Biochemist: The target is flavin reductase from Actinomycetes: MAEPAPQPRPVEPGRFRAVMSRFATGVAVVTCVQERFDHAMTANSFTSVSLDPPLVLVCVENDSRFHEAITAAGAWSVSVLDAGSAGRARWFATRGRPLVGQFDSTPTTRSALTGALVLDGAIASLDCRTVAVHPAGDHDIVVGEVLDLAAQAAGGDPLLYFGSRFRGLAPES

The starting nanobody, numbered sequentially along its chain, is: EVQLVESGGGLVQAGESLRLSCAASGSTSEDGAAGWYRQPPGKQREGVAAILRKGEIFYAESVKGRFAISKANAKNTVYLQMNSLRPEDTAVYYCKVTDDDLEYWGQGTQVTVSS

Here is the predicted structure of the unmutated complex.
Amino acid sequence: MAEPAPQPRPVEPGRFRAVMSRFATGVAVVTCVQERFDHAMTANSFTSVSLDPPLVLVCVENDSRFHEAITAAGAWSVSVLDAGSAGRARWFATRGRPLVGQFDSTPTTRSALTGALVLDGAIASLDCRTVAVHPAGDHDIVVGEVLDLAAQAAGGDPLLYFGSRFRGLAPES
Amino acid sequence: EVQLVESGGGLVQAGESLRLSCAASGSTSEDGAAGWYRQPPGKQREGVAAILRKGEIFYAESVKGRFAISKANAKNTVYLQMNSLRPEDTAVYYCKVTDDDLEYWGQGTQVTVSS
């Protein structure tokens, strides 16, 4: 005879993903350099952490090429995507894309601070140095100190992620 | 509206020096970050030198010891001194300035280094 557990069981991954898709986010591409190769990962798990010191975080899946790259690099850049960049977001989220040539169709500028590629046209960019890495289940939380940041002078609407789909801001009513 | 005008580019021989200038106009706000970037023929644009708001200076590995960035705040001007130039330094050079957390770019100036 099995007795019922006194504590609730954790939710299943599929249900977790479905419900969490209701939490709208911006979309960013995180970049770094490892062994002279440029690495990129589309992320919606980017957020601010602290004003003083100025800290941000990104969550990186442990079983990924990007995890090894960002851990080894110790410096990375963030490109916050504009509304027209859904294609770029899909591309840098695609597993199995070639390491060499993945930026051939994407205008970029190499940061003097991190050595990483920053996507031209981003509505904001940040250059970061890793200050902590925290294991958290099947991801690591990578915390970065912000060395420099800027927003695009022309402005622009963000690319959003909601319901597992890329979205834009609604027109103002 | 901030406008940036680069000057000082041109054709030089390997081993010579050039000094680039970036004059900012239309803005009187304080000491923002500034940087120099270059785009070699057929390549992506790359950062060459940056000076942050707190005065920290960064250089790309390929130019360390040869290039020097500086600011003349009274003239609202950013400079790039380029010594011991090599053919690989051939590029369009762009100035970037951050003012009130917004970034602005110049139109670029051509530097050509012949062997």
């Amino acid at each position: 005879m099995a007795e019922p557990a006194p504590q609730p069981r954790p939710v299943e991954p599929g249900r977790f993903r479905a419900v969490m898709s209701r939490f709208a986010t911006g979309v960013a591409v995180v970049t770094c350099v490892q062994e002279r190769f440029d690495h990129a990962m589309t992320a919606n798990s980017f957020t601010s952490v602290s004003l003083d010191p100025p800290l941000v975080l990104v969550c990186v899946e442990n079983d990924s090429r990007f995890h090894e790259a960002i851990t080894a690099a110790g410096a990375w850049s963030v490109s916050v995507l504009d509304a027209g960049s859904a294609g770029r977001a899909r591309w840098f989220a695609t597993r199995g894309r070639p390491l060499v040539g993945q930026f051939d169709s994407t205008p970029t500028t190499r940061s003097a601070l991190t050595g990483a590629l920053v996507l031209d046209g981003a509505i904001a960019s940040l250059d970061c140095r890793t200050v902590a890495v925290h294991p958290a289940g099947d991801h690591d939380i990578v915390v970065g100190e912000v060395l420099d940041l800027a927003a695009q002078a022309a402005g622009g609407d963000p690319l959003l992620y909601f319901g597992s789909r890329f979205r834009g801001l609604a027109p103002e009513s | 509206e901030v406008q940036l005008v680069e000057s000082g580019g041109g054709l030089v021989q390997a081993g010579e020096s050039l000094r680039l200038s970036c004059a900012a106009s239309g803005s009187t706000s304080e000491d923002g970050a500034a940087g120099w970037y270059r785009q070699p023929p057929g390549k992506q644009r790359e950062g060459v030198a940056a000076i942050l708001r707190k005065g920290e200076i960064f250089y790309a590995e390929s130019v360390k010891g040869r290039f020097a960035i500086s600011k003349a705040n009274a003239k609202n001007t950013v400079y790039l001194q380029m010594n011991s130039l090599r053919p690989e330094d051939t590029a369009v050079y762009y100035c970037k300035v951050t003012d009130d957390d917004l970034e602005y770019w110049g139109q670029g100036t051509q530097v050509t280094v012949s062997s």

Structural biologist: All the structures and outcomes here are a model's predictions, plausible but untested by experiment.

Biochemist: In the binder, F58 of CDR2 rests on target L113, and L102 of CDR3 on target A151 and A153. What does F58W/L102W do?

Structural biologist: It is computed to be strongly unfavorable against the start. No reliable binding arrangement emerges. Tryptophan may be too bulky, though either change could be responsible.

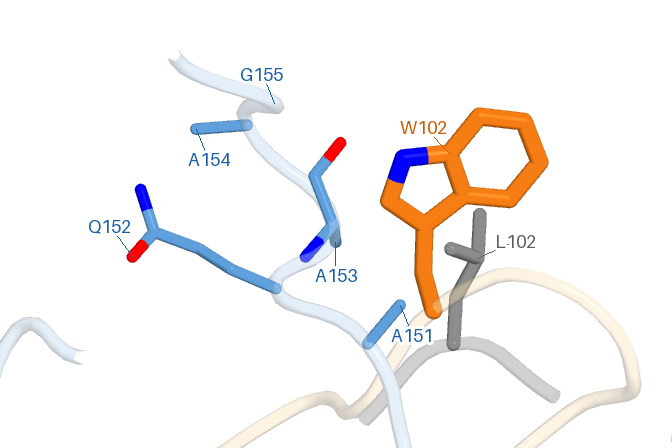
L102W overlaid on the earlier pose near target A151 to G155, with the old side chain gray, the new one orange and target residues blue. Only one of the repeated predictions is pictured each time, with dashes for its possible hydrogen bonds; the description keeps to bonds found in a majority of the models.

Biochemist: Binder D101 makes a backbone-to-backbone hydrogen bond with target A151, beside L102's contacts. What about D101E/L102I?

Structural biologist: The pair is computed to be favorable and becomes the best design so far. Both positions keep their contacts. In CDR2, A50 gains target L113, L52 trades target D148 for L147, and E56 forms a salt bridge with target R129. The binder may settle differently, but this variant cannot separate the two changes.

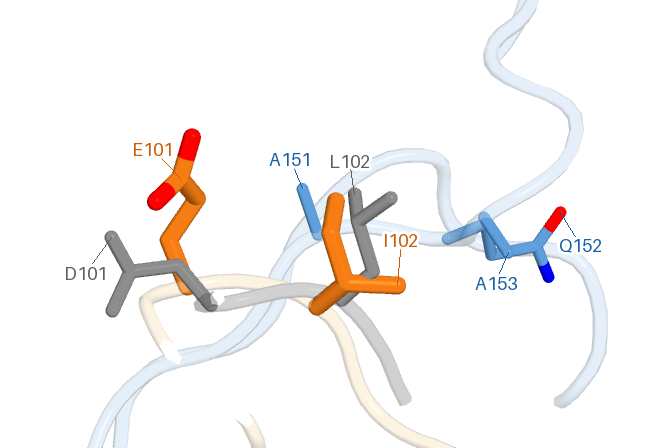
D101E/L102I beside target A151, Q152 and A153.

Biochemist: Binder L52 and F58 now both lie against target L113 and L147. How does L52F/F58T fare?

Structural biologist: It is computed to be very unfavorable, and the binder cannot be placed with confidence. Enlarging one side chain while shrinking the other may spoil their fit around the target leucines.

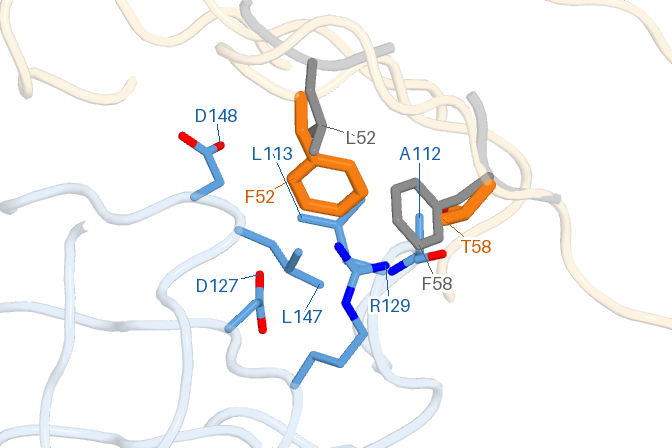
L52F/F58T overlaid on the earlier pose near target L113 and L147.

Biochemist: And F58S alone, replacing the ring on those leucines?

Structural biologist: That is computed to be highly unfavorable, with no dependable pose. Small, polar serine probably cannot cover this hydrophobic patch.

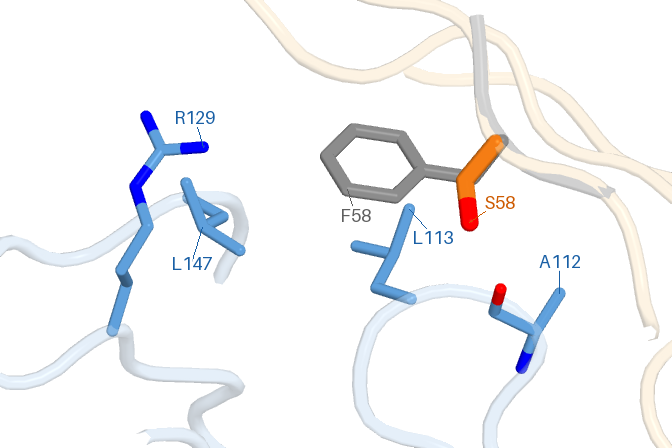
F58S overlaid on the earlier pose near target L113 and L147.

Biochemist: Binder A33 in CDR1 grazes target D148, while E103 in CDR3 contacts target A150 and bonds to A151's backbone. What of A33P/E103A?

Structural biologist: The result is computed to be about neutral, so neither change is kept. P33 and L52 meet target D148, and A103 retains the backbone bond without the A150 contact. The salt bridge disappears, as do A50's contact with target L113 and F58's with L147. Gains and losses may cancel.

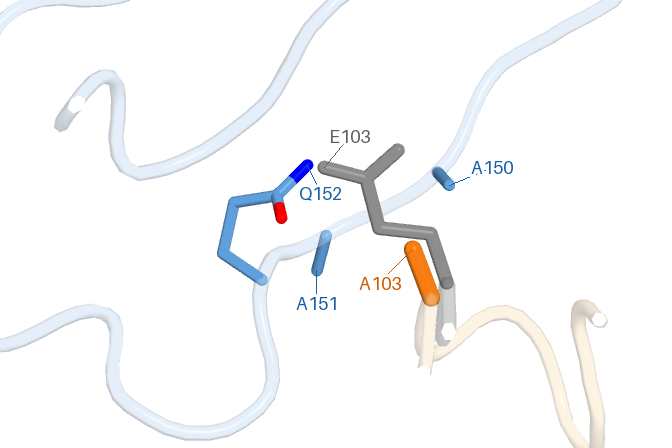
E103A beside target A150, A151 and Q152.

Biochemist: Binder E56 pairs with target R129. What happens with E56D?

Structural biologist: It is computed to be unfavorable. D56 has no lasting target contact, presumably because aspartate, one carbon shorter, falls short of the arginine. Binder L52 gains target D148, but framework Q44 loses its contacts with target P107 and T108.

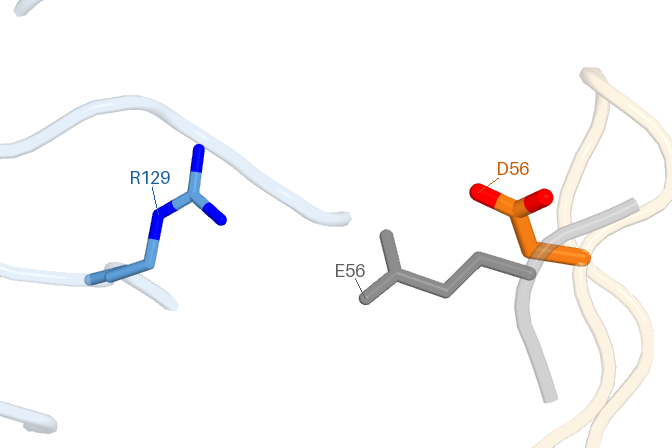
E56D beside target R129.

Biochemist: How about A33Y/F58G, changing the alanine near target D148 and the ring on target L113 and L147?

Structural biologist: This variant is computed to be strongly unfavorable and yields no trustworthy pose. Losing the ring could suffice, given F58S, but the tyrosine's share is unknown.

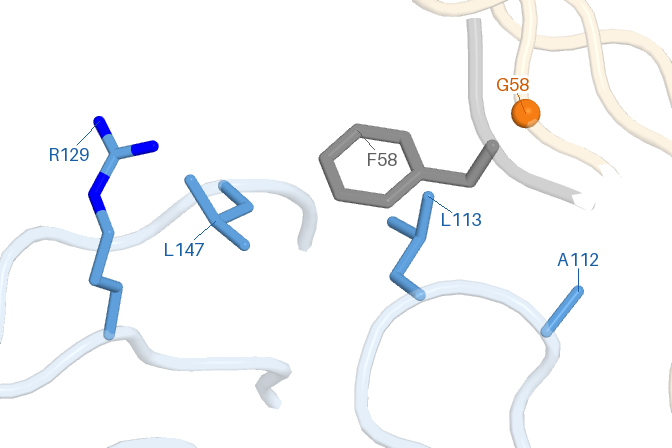
F58G near target L113 and L147.

Biochemist: Binder T98 in CDR3 only brushes target D148, L149 and A150. What does T98F give?

Structural biologist: A result computed to be very unfavorable, with the binder's placement uncertain. There may be too little room against that strand for a phenyl ring.

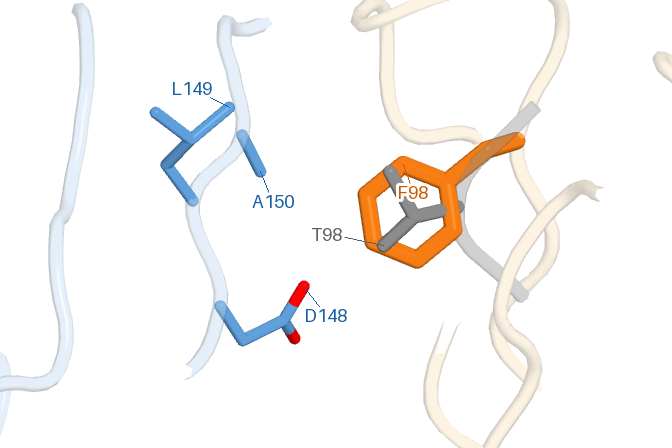
T98F beside target D148, L149 and A150.

Biochemist: Take L52M/E103L. The binder's leucine touches target L113 and L147, and its glutamate target A150 and A151.

Structural biologist: Together they are computed to be highly unfavorable. M52 touches target L113 and D148, leaving L147, and L103 keeps only the backbone bond. The salt bridge goes, along with A50's contact with target L113 and F58's with L147. The neutral A33P/E103A has similar losses, so contacts alone don't explain the size of this one.

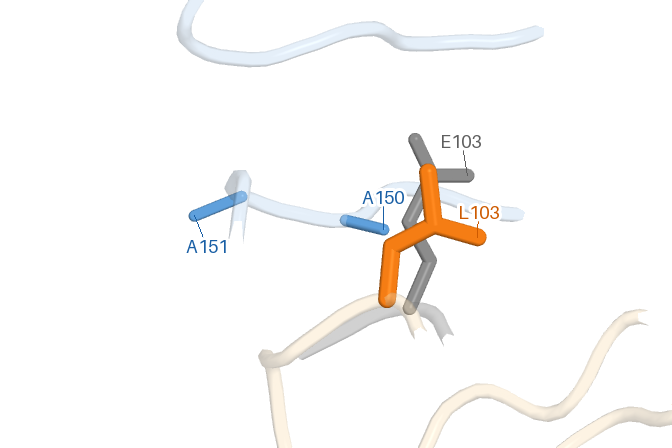
E103L beside target A150 and A151.

Biochemist: Back at the binder ring covering target L113 and L147, what about F58A?

Structural biologist: Alanine is computed to be strongly unfavorable too, with no convincing pose. Since it is nonpolar, the problem it shares with serine is probably lost bulk.

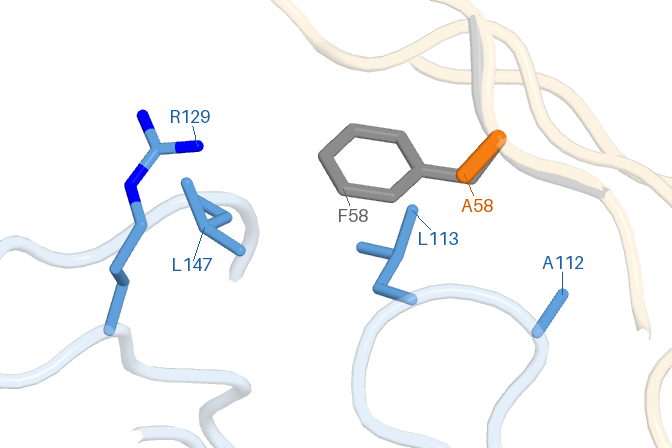
F58A overlaid on the earlier pose near target L113 and L147.

Biochemist: Binder I102 sits against target A151 and A153. How does I102P come out?

Structural biologist: It is computed to be very unfavorable, leaving no well-defined complex. Proline restricts the backbone and may distort the stretch whose flanking residues bond to target A151.

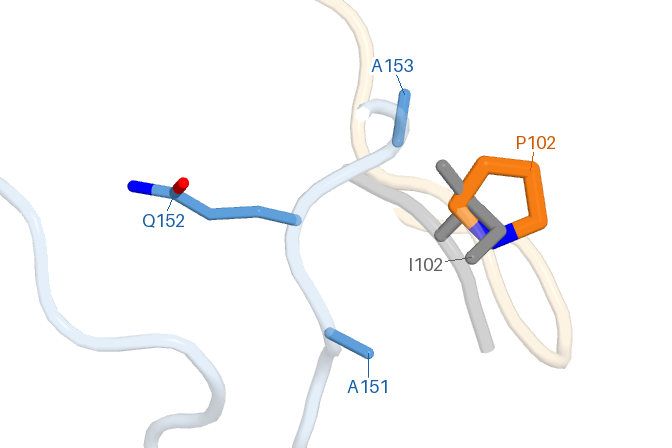
I102P overlaid on the earlier pose near target A151, Q152 and A153.

Biochemist: And L52Y, where the binder's leucine meets target L113 and L147?

Structural biologist: Tyrosine there is computed to be highly unfavorable, and no reliable pose results. As with the variant containing L52F, an aromatic ring may be too large for the space.

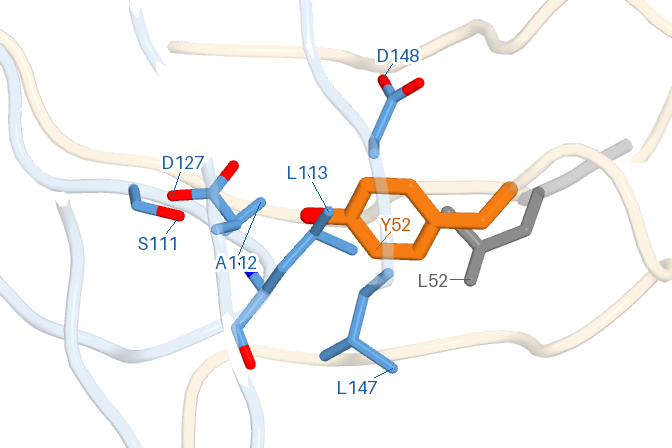
L52Y overlaid on the earlier pose near target L113, L147 and D148.

Biochemist: F58H/E101P alters both the ring on the target leucines and a residue bonded to target A151's backbone. What follows?

Structural biologist: The combination is computed to be strongly unfavorable. P101 keeps its bond, but H58 finds no stable contact and the binder shifts. Its G47 loses a backbone bond to target R110, and Q44 loses target T106 and P107, while R45 and E103 gain backbone bonds to target T108 and A153, respectively. Histidine may be too polar for the patch, though proline could contribute.

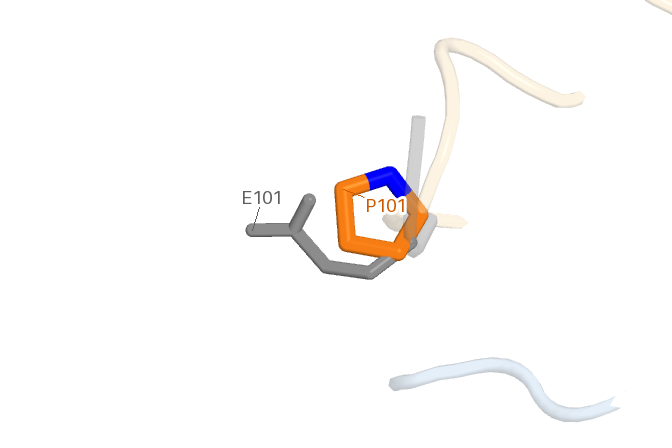
E101P, with no target residue near enough to be drawn.

Biochemist: What about L52I, again at the binder's contact with target L113 and L147?

Structural biologist: This change is computed to be favorable and joins D101E/L102I in the best design so far. I52 touches the same two leucines. Branching nearer the backbone may give a closer fit without adding bulk.

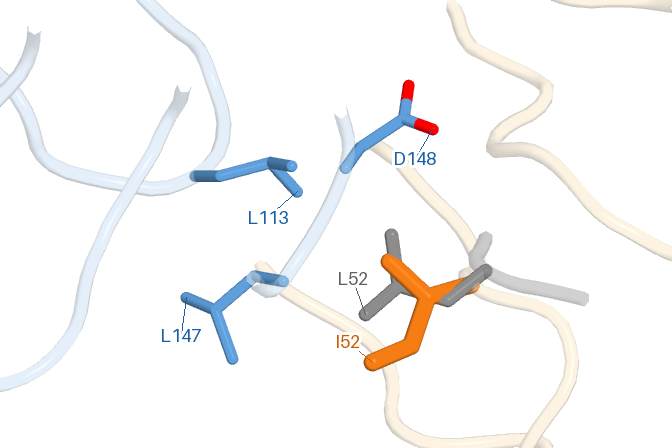
L52I beside target L113, L147 and D148.

Biochemist: I102L restores the binder's original residue where isoleucine contacts target A151 and A153. How does it compare?

Structural biologist: The reversal is computed to be favorable and is carried forward. The contacts are unchanged, so they don't explain it. It suggests that D101E drove the earlier paired gain, although position 52 has changed since.

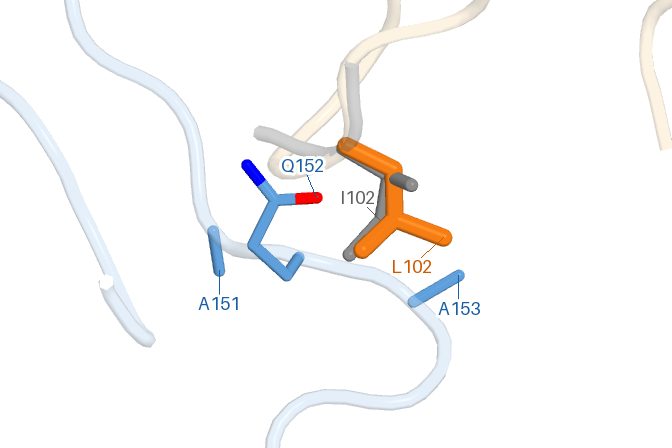
I102L beside target A151, Q152 and A153.

Biochemist: Binder E101 bonds to target A151 through its backbone. What does E101T do?

Structural biologist: It is computed to be essentially neutral, and E101 stays. Threonine makes the same bond, which probably depends little on the side chain.

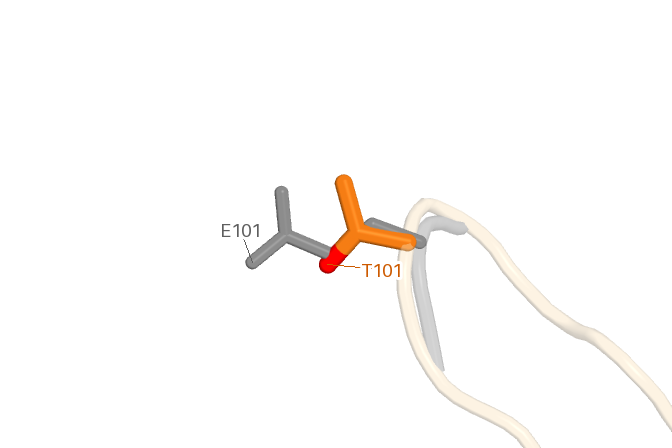
E101T, with no target residue within drawing range.

Biochemist: Binder E103 now hydrogen-bonds to target Q152, besides touching A150 and, like E101, bonding to A151. What about E101D/E103A?

Structural biologist: That pair is computed to be unfavorable. D101 keeps its bond, but A103 only skims target A150 and A151. Binder Y37 loses a hydrogen bond to target A112, and T98 its packing against D148. Either change may matter, especially as E103A was earlier part of a neutral variant.

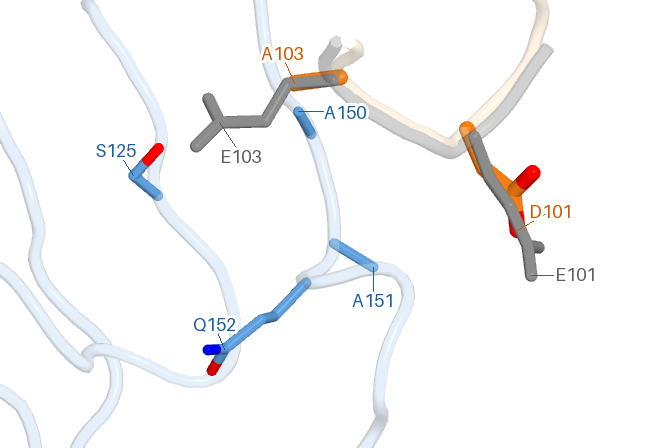
E101D/E103A near target A150, A151 and Q152.

Biochemist: And E103D alone, at that glutamate contacting target A150, A151 and Q152?

Structural biologist: It is computed to be very unfavorable. D103 holds target A150 and A151 but loses Q152. Binder Y37 also loses packing on target S111 and its bond to A112, and T98 its packing on D148. The charge is the same, so reach or local geometry probably matters.

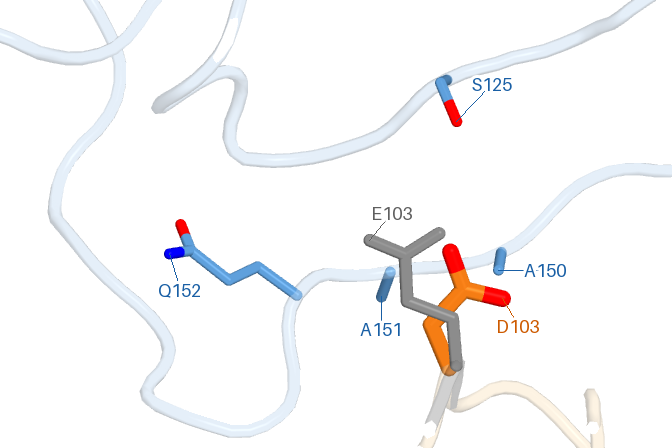
E103D near target A150, A151 and Q152.

Biochemist: Which design is best overall?

Structural biologist: The one carrying L52I/D101E, with L102 restored. It is computed to be far more favorable than the start, with a confidently predicted interface: EVQLVESGGGLVQAGESLRLSCAASGSTSEDGAAGWYRQPPGKQREGVAAIIRKGEIFYAESVKGRFAISKANAKNTVYLQMNSLRPEDTAVYYCKVTDDELEYWGQGTQVTVSS

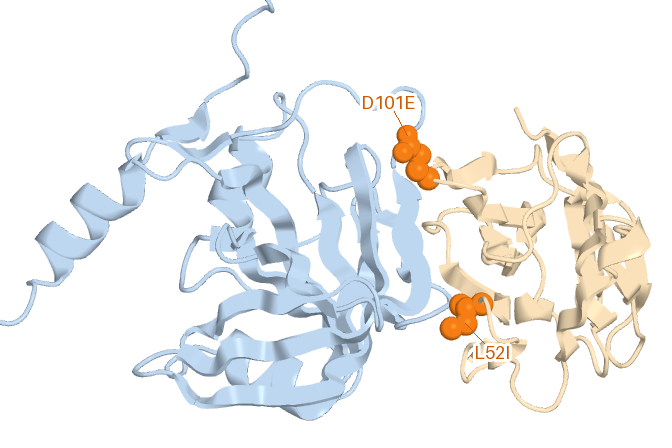
The final complex, with the target pale blue, the binder pale orange and the side chains changed by L52I/D101E as orange spheres.

Biochemist: What does this target want from a binder?

Structural biologist: The predictions favor hydrophobic cover for target L113 and L147 from binder A50, I52 and F58. Isoleucine is preferred at 52, and every variant replacing F58 fares much worse. Beside them, glutamate at 56 has the length to reach target R129.

In CDR3, they favor backbone bonds from 101 and 103 to target A151, with glutamate or threonine at 101, leucine at 102, and glutamate at 103 reaching target Q152. Framework Y37, Q44, R45 and G47 hold target T106 to A112 in the model, though no variant changes them.

The predictions argue against aromatic rings at 52 or 98, small residues at 58, proline at 102, and shortening the glutamate at 56 or 103 to aspartate.